The target is a DUF504 domain-containing protein from a Euryarchaeota archaeon.

Target sequence: MGEPLFPRDVLNRIKWTSGSSLTRAQVVILHRGAPGDRKKIPGSQIISVGHLFFETTEATIPLHRILEIWYDGKLLFDRGSVRNKESD

Starting antibody Fv, with heavy (HC) and light (LC) chains each numbered sequentially: VH: QVQLQQSGSELVRPGASVKLSCKASGYTFTNYSIHWVKQRPGQGLEWIGTINPRDGGTYYDEKFKNKATLTVDTSSSTAFMQLSSLTSEDSAVYFCTRVDRETYPWYGFQYWGQGTLVTVSA VL: QAVVTQESALTTSPGETVTLTCRSSTGAVDDFHSPNWVQEKPDHFFTGLIGDTDNRVPGVPARFSGSLIGHKAALTITGAQTEDESVYFCALRYKNSMVFGGGTKLTVL

Modelled complex:
Amino acid sequence: MGEPLFPRDVLNRIKWTSGSSLTRAQVVILHRGAPGDRKKIPGSQIISVGHLFFETTEATIPLHRILEIWYDGKLLFDRGSVRNKESD
Amino acid sequence: QVQLQQSGSELVRPGASVKLSCKASGYTFTNYSIHWVKQRPGQGLEWIGTINPRDGGTYYDEKFKNKATLTVDTSSSTAFMQLSSLTSEDSAVYFCTRVDRETYPWYGFQYWGQGTLVTVSA
Amino acid sequence: QAVVTQESALTTSPGETVTLTCRSSTGAVDDFHSPNWVQEKPDHFFTGLIGDTDNRVPGVPARFSGSLIGHKAALTITGAQTEDESVYFCALRYKNSMVFGGGTKLTVL
């Protein structure tokens, strides 16, 4: 079993893997006030992926807001795949 | 039990450097960021910067990018902050604090060290 | 640089509800500022209370809650206790940086 996957790692893997592109990804974020408290961010809107946030054409969004990452219709990340409270 | 144990107080002269330590225990060191915070007497808190122990990546507040250097030693689960070219304005209590990186729920500045007093005196 | 502003002091009584606020000089506070609340007790004893607007840290009493009210982040203590007498700091995220407010001294009489 390898290291835990974090949202930043998944986004960077898509960005830097030959034959992949963020334009084929969709990121679902926690967004209080939206329907279901969720907002879909097309990967084509992502300008950069930093250490604490990612930047889109419309906003600067903290990385911890990412709930799911989809690529070509396949789920690559969800909140259940990262555990920072396992000692509890 | 999550614990951050900071090094003892420092009395130093202007112009010198000091290296403060923050030893972590009770959790997986590389899964969380360490942030550093300054508190001067009678004043509030100033955020200094962050280090990600997984890759050593750092980010500093603009006021501290030429003052503080953050490093980690993962084999000892210890974070360090070096303060350089010390002046009286650097006299303060310095805290390390553990912060979630990218996970949810994000609890922010959840666990704090006890603080290290640095006194810069001629 | 953004300035984060809190009430300097507030006074309440046991059993009362009190709300502390956290304002940004750059405009309305929203979820992307990831508002944090920390408590400082005597001798520099800091503990986290609330992260990311409303995530109560495990072990923090349920009387503490976080929210966004009137373009500000808010910490509400519902049914204040004498042990809640403390200094409370908020922090807001601006891209990769965090900025703390000046702190609110809460007195419970």
């Amino acid at each position: 079993m390898g290291e835990p996957l974090f949202p930043r790692d998944v986004l960077n893997r898509i960005k830097w893997t030959s034959g992949s592109s963020l334009t084929r990804a969709q990121v679902v974020i926690l967004h209080r006030g939206a329907p279901g408290d969720r907002k879909k961010i097309p990967g084509s809107q992502i300008i950069s992926v930093g250490h604490l946030f990612f930047e889109t054409t419309e906003a600067t969004i903290p990385l911890h807001r990412i709930l799911e990452i989809w690529y070509d219709g396949k789920l690559l990340f969800d909140r259940g795949s990262v555990r920072n409270k396992e000692s509890d | 039990q999550v614990q951050l144990q900071q090094s003892g107080s420092e009395l130093v002269r202007p112009g010198a450097s000091v290296k403060l330590s923050c030893k972590a225990s009770g959790y997986t060191f590389t899964n969380y960021s360490i942030h550093w915070v300054k508190q001067r007497p009678g004043q509030g808190l100033e955020w200094i910067g962050t280090i990600n122990p997984r890759d050593g990546g750092t980010y500093y507040d603009e006021k501290f990018k030429n003052k503080a250097t953050l490093t980690v030693d993962t084999s000892s689960s210890t974070a360090f902050m070096q303060l350089s070219s010390l002046t009286s304005e650097d006299s303060a209590v310095y805290f390390c604090t553990r912060v979630d990186r990218e996970t949810y729920p994000w609890y922010g500045f959840q666990y704090w060290g006890q603080g290290t007093l640095v006194t810069v005196s001629a | 640089q953004a300035v984060v502003t809190q009430e300097s002091a507030l006074t309440t009584s046991p059993g009362e509800t009190v709300t502390l606020t956290c304002r940004s000089s750059t405009g309305a506070v929203d979820d992307f500022h990831s508002p944090n609340w920390v408590q400082e007790k005597p001798d520099h004893f800091f503990t986290g209370l609330i992260g990311d607007t409303d995530n109560r840290v495990p072990g923090v009493p349920a009387r503490f809650s976080g929210s966004l009210i009137g373009h500000k982040a808010a910490l509400t203590i519902t049914g204040a206790q004498t042990e809640d007498e403390s200094v409370y700091f908020c922090a807001l995220r601006y891209k990769n940086s965090m900025v703390f407010g000046g702190g609110t001294k809460l007195t419970v009489l």

All structures and binding outcomes here are computed predictions, not experimental measurements.

## Variant 1

With HC Asp100Thr and HC Arg101Gly, binding is expected to fall sharply relative to the starting design. These CDR-H3 mutations remove Asp100's salt bridge to target Lys85 and Arg101's packing on target Phe6. Glycine may also loosen the loop, but no reliable binding geometry emerges to show which loss matters.

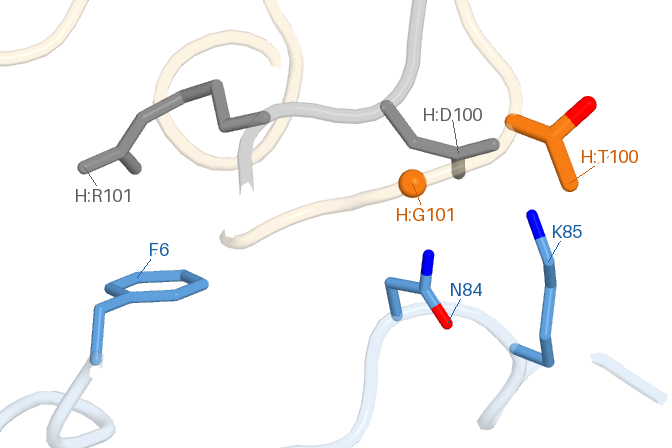
HC Asp100Thr and Arg101Gly laid onto the earlier pose near target Phe6 and Lys85, with old side chains gray, new ones orange and target residues blue. In every panel, a dashed line is a polar contact in that particular model; only those that persist from model to model count as bonds in the text.

## Variant 2

HC Glu102Phe with LC Asn96Asp likely makes a tighter binder. In CDR-H3, Phe102 still lies against target Phe6 and Pro7 but gives up Leu63 and a hydrogen bond to the Arg8 backbone. In CDR-L3, Asp96 keeps asparagine's contacts with target Phe53 and the Leu52 backbone, adding Gly50 and a hydrogen bond to the His51 backbone. That fuller grip may explain the gain, though neither mutation is isolated. This variant becomes the current lead.

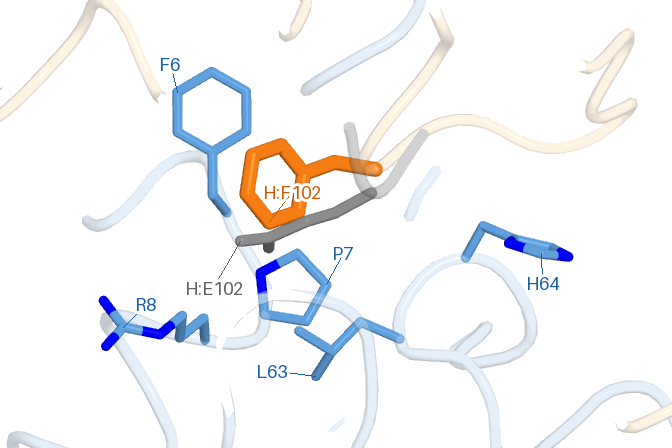
HC Glu102Phe beside target Phe6, Pro7, Arg8 and Leu63.

## Variant 3

With HC Thr28Asp, the modelled complex seems about as tightly bound as the current lead. Neither side chain at this CDR-H1 position touches the target consistently, so the added charge apparently finds no partner. The mutation is not kept.

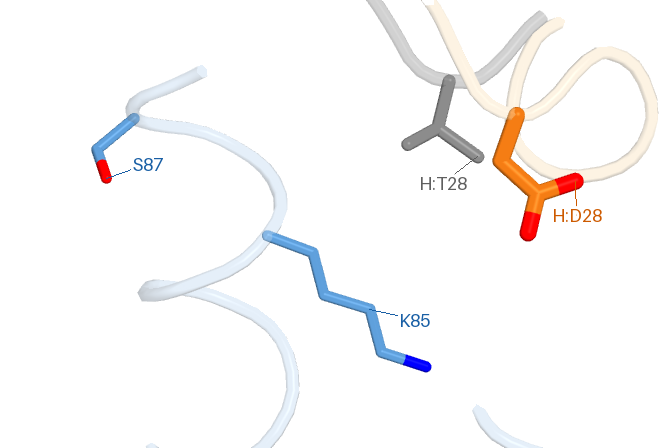
HC Thr28Asp with target Lys85 and Ser87.

## Variant 4

HC Tyr27Gly with HC Arg54Phe is expected to reduce binding greatly, and both are dropped. Arg54 in CDR-H2 rests on target Phe6 in the current lead, while Tyr27 has no lasting target contact. The variant cannot be placed with confidence. An aromatic at position 27 often supports CDR-H1, so glycine could do indirect harm.

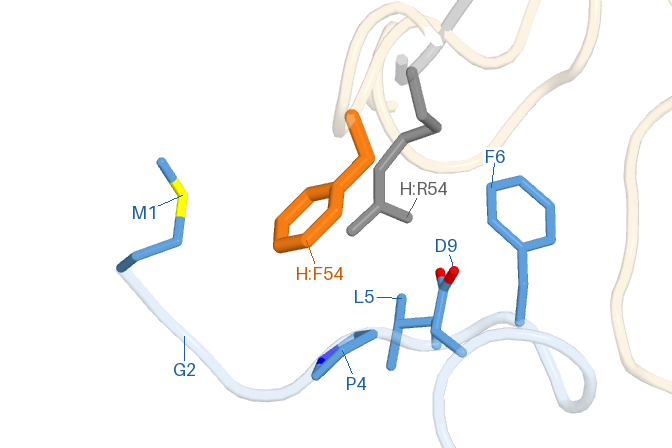
HC Arg54Phe near target Pro4, Leu5, Phe6 and Asp9.

## Variant 5

HC Thr58Leu likely leaves binding neither tighter nor looser. Both threonine and leucine only graze target His51 from CDR-H2, suggesting that the larger hydrophobic group has little to bury itself against. The current lead stands.

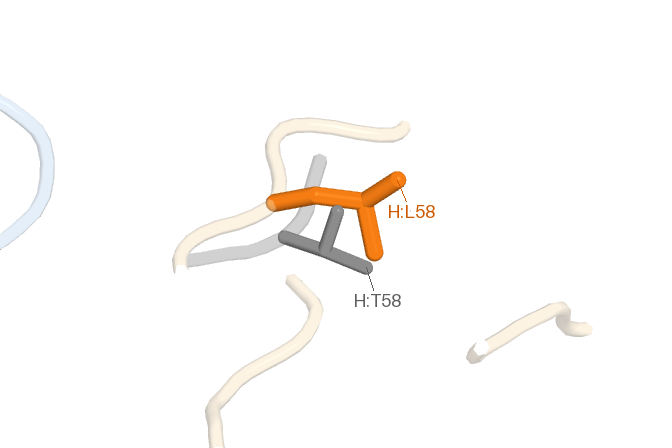
HC Thr58Leu, with no target residue close enough to be drawn.

## Variant 6

With LC Asp31Ser and LC Asp54His, the predicted complex is more loosely bound. Asp31 in CDR-L1 forms salt bridges with target Arg32 and Arg65, whereas serine offers only a hydrogen bond to Arg65. Asp54 in CDR-L2 also pairs with Arg32, which histidine merely brushes. Removing negative charge from this basic patch is the probable cost, and neither mutation is retained.

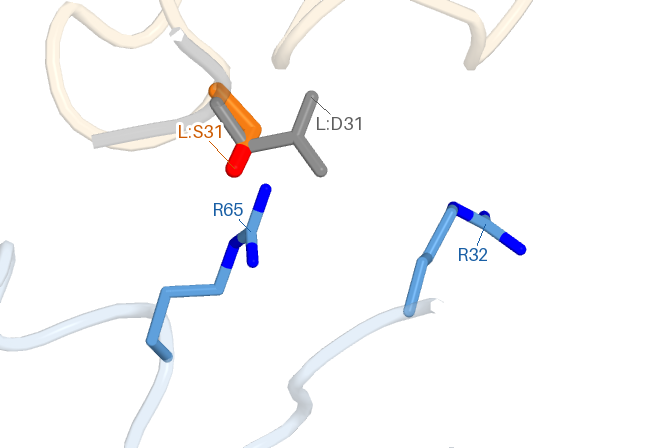
LC Asp31Ser beside target Arg32 and Arg65.

## Variant 7

Once HC Asn31Glu and LC Thr53Lys are introduced, binding is expected to drop steeply. In the current lead, Asn31 sits against target Phe6 and Thr53 lies at the edge of target Arg32. The variant's placement is uncertain, but repulsion is plausible: the glutamate would be near target Glu86 and the lysine near Arg32. Both are discarded.

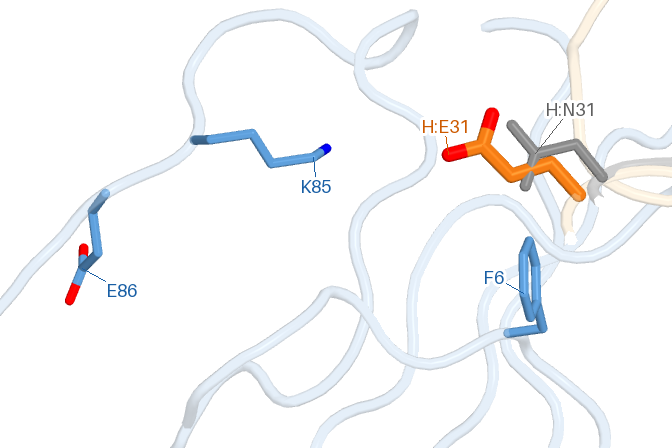
HC Asn31Glu near target Phe6, Lys85 and Glu86.

## Variant 8

HC Arg54Lys with LC Arg93Phe likely gives a looser binder than the current lead. Lys54 leaves target Phe6 and only skims Glu3, Pro4 and Leu5. In CDR-L3, Arg93 hydrogen-bonds to target Thr60 and rests on Pro62, while phenylalanine, unable to donate side-chain hydrogen bonds, lies against Phe53 and His64 instead. The salt bridge from HC Asp55 to target Arg8 also disappears. Either mutation could be responsible, and neither is kept.

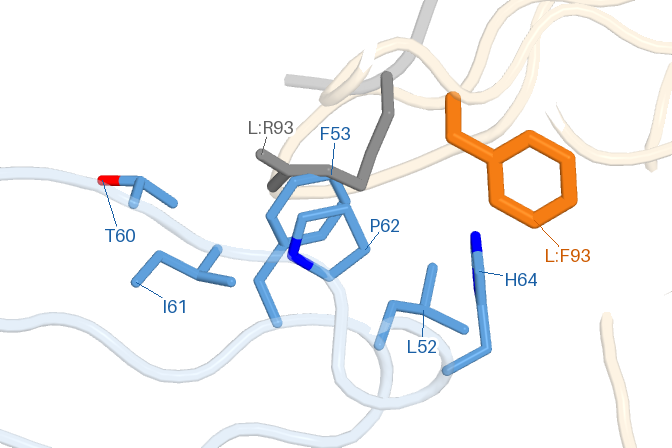
LC Arg93Phe among target Phe53, Thr60, Pro62 and His64.

## Variant 9

With LC Phe32Tyr and LC Asp54Glu, the computed complex seems roughly as tightly bound as before. Tyr32 in CDR-L1 preserves packing on target Ala59, Ile61 and Pro62, loses Ile29, and hydrogen-bonds to His31 where phenylalanine simply touched it. Glu54 maintains the salt bridge to target Arg32. Keeping the ring and the charge appears sufficient, and the current lead is unchanged.

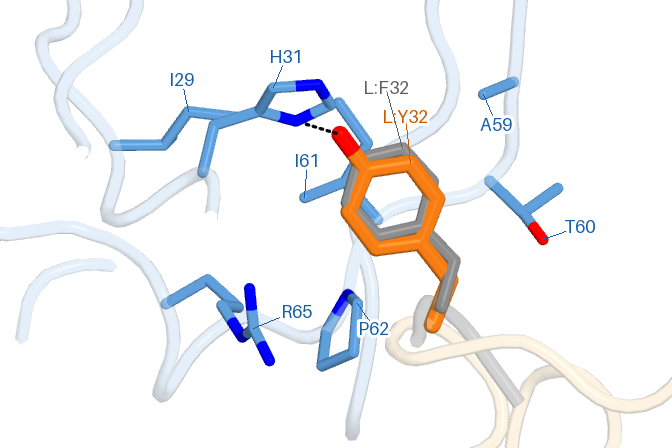
LC Phe32Tyr among target Ile29, His31, Ala59, Ile61 and Pro62.

## Variant 10

HC Arg54Tyr with HC Phe102Glu is expected to increase binding. Tyr54 gives up target Phe6 and finds no stable partner. The restored Glu102 keeps Phe6 and Pro7, regains target Leu63 and the hydrogen bond to the Arg8 backbone, and adds a backbone hydrogen bond to Arg79. HC Arg101 also pairs with target Asp9. The contacts point toward glutamate's polar anchoring, although tyrosine could help indirectly. This becomes the current lead, still carrying LC Asp96.

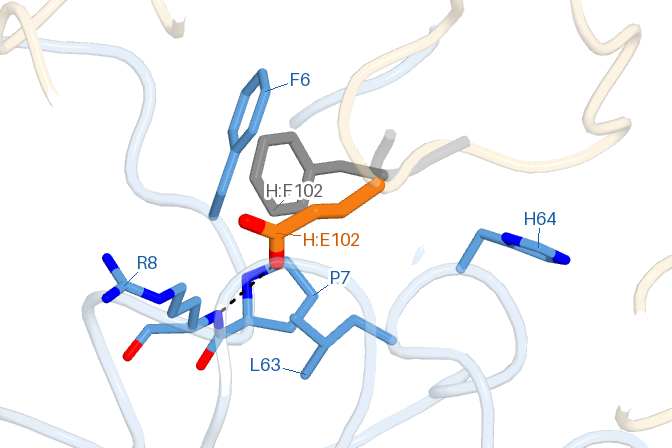
HC Phe102Glu beside target Phe6, Pro7, Arg8 and Leu63.

## Variant 11

HC Tyr59Asn with LC Lys95Ile likely makes a far looser binder. In the current lead, Tyr59 in CDR-H2 leans on target His51, and Lys95 in CDR-L3 lies against target Phe53 and Thr60. The shorter replacements may not reach these surfaces, but the model yields no dependable arrangement to check. Both are set aside.

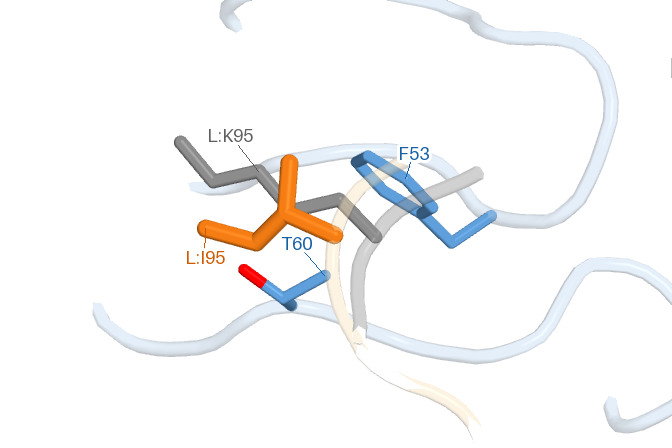
LC Lys95Ile near target Phe53 and Thr60.

## Variant 12

With LC Ser34Leu and LC Asp96Pro, the predicted complex is much more loosely bound, and its geometry is unresolved. Leucine cannot reproduce Ser34's hydrogen bond to target His64 and may crowd that spot. Proline removes the carboxylate that suits the backbone of target His51 and Leu52, and could distort CDR-L3. Neither is carried forward.

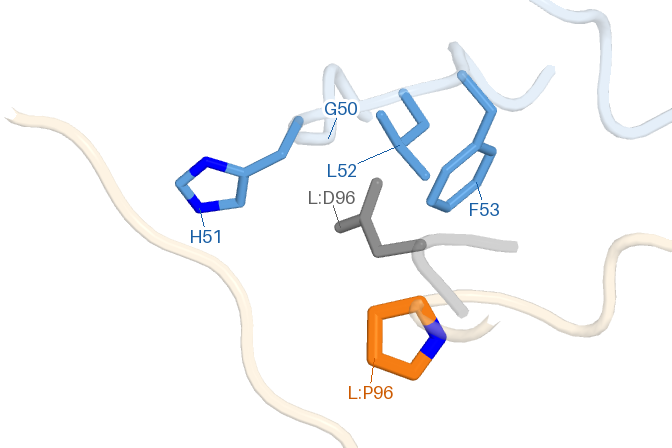
LC Asp96Pro laid onto the earlier pose beside target Gly50, His51, Leu52 and Phe53.

## Variant 13

Once HC Tyr32Val and LC Asp52Trp are made, binding is expected to decline drastically. Tyr32 has only slight contact with target Glu86, but Asp52 in CDR-L2 hydrogen-bonds to target His64 and forms a salt bridge with Arg65. Putting a bulky, neutral indole at that polar site is the more obvious suspect, though no trustworthy pose supports the inference. The current lead stays.

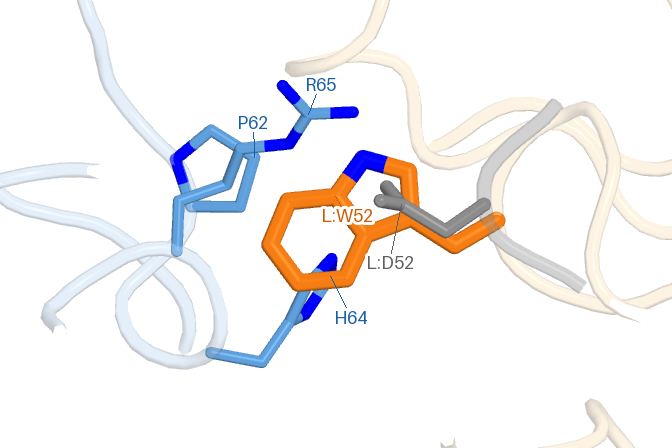
LC Asp52Trp laid onto the earlier pose near target Pro62, His64 and Arg65.

## Variant 14

LC Arg93Gln likely makes the antibody a tighter binder. Glutamine stays against target Pro62 and trades arginine's hydrogen bond to the Thr60 backbone for one to the Leu52 backbone. Elsewhere, HC Tyr104 gains a hydrogen bond to target Arg32 and leaves Arg79, while LC Phe32 adds packing on target Arg65. A shorter, neutral side chain that still hydrogen-bonds may fit better on this arginine-rich face. As the only mutation, it accounts for the gain and joins the current lead.

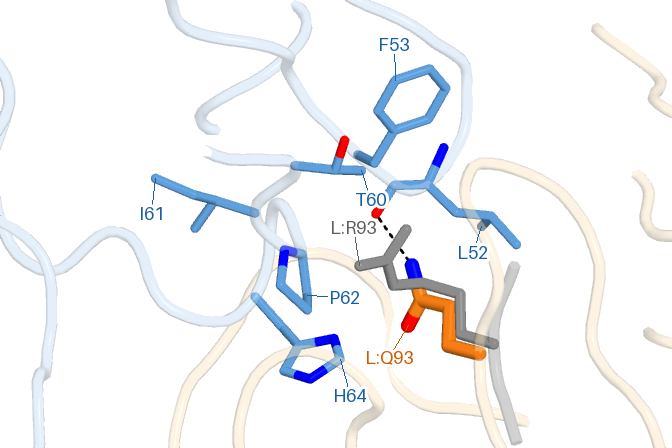
LC Arg93Gln among target Leu52, Phe53, Thr60 and Pro62.

## Variant 15

With LC Asp52Gln and LC Asp96Tyr, the modelled complex seems far more loosely bound, and it adopts a different pose. Asp52 pairs with target Arg32 and Arg65 and hydrogen-bonds to His64, all of which neutral glutamine scarcely reaches. Tyr96 keeps target Phe53 and picks up Thr60 and a hydrogen bond to Glu55, but abandons the His51 and Leu52 backbone. The new contacts apparently cannot replace those of the aspartates, and both mutations are dropped.

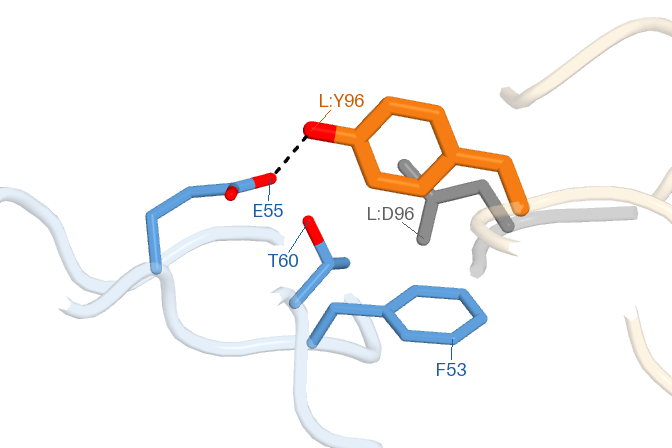
LC Asp96Tyr near target Phe53, Glu55 and Thr60, with the old binder laid onto the new pose.

## What the predictions favor

The best design is variant 14, which differs from the start by HC Arg54Tyr, LC Asn96Asp and LC Arg93Gln. Its interface is modelled with confidence, and it is predicted to bind far more tightly than the starting antibody.

Final sequences: VH: QVQLQQSGSELVRPGASVKLSCKASGYTFTNYSIHWVKQRPGQGLEWIGTINPYDGGTYYDEKFKNKATLTVDTSSSTAFMQLSSLTSEDSAVYFCTRVDRETYPWYGFQYWGQGTLVTVSA VL: QAVVTQESALTTSPGETVTLTCRSSTGAVDDFHSPNWVQEKPDHFFTGLIGDTDNRVPGVPARFSGSLIGHKAALTITGAQTEDESVYFCALQYKDSMVFGGGTKLTVL

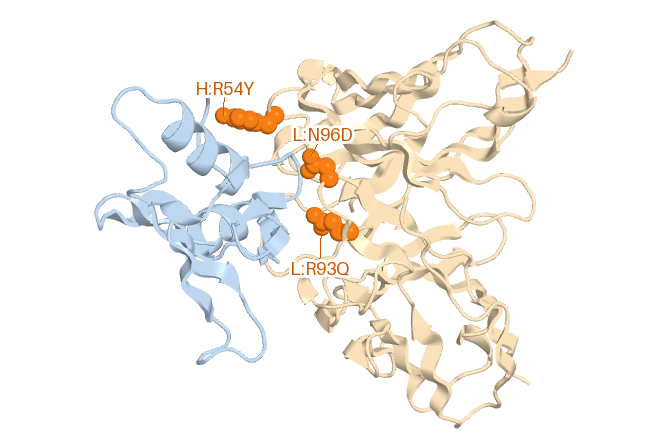
The final complex, with the target pale blue, the binder pale orange and side chains that differ from the start as orange spheres.

The predictions favor acidic side chains at LC 31, 52 and 54 facing target Arg32 and Arg65, with small, polar LC Ser34 at target His64. They also favor an aromatic at LC 32 over target Ile61 and Pro62. The backbone of target His51 and Leu52 is best served by compact hydrogen-bonding residues, LC Asp96 and Gln93, flanked by HC Tyr59 and LC Lys95.

On the heavy chain, the favored CDR-H3 has Glu102 anchored to the target's Arg8 backbone and Arg101 paired with Asp9, both resting on Phe6, while Tyr104 and Trp106 cover target Leu30 and His64.

The changes to avoid are neutralizing the light-chain acids, adding positive charge near target Arg32, placing bulky residues or proline at the polar anchors, and putting glycine at HC 27 or 101. These warnings come from paired mutations, so individual blame is uncertain. The substitutions tried at peripheral HC 28 and 58 make little predicted difference.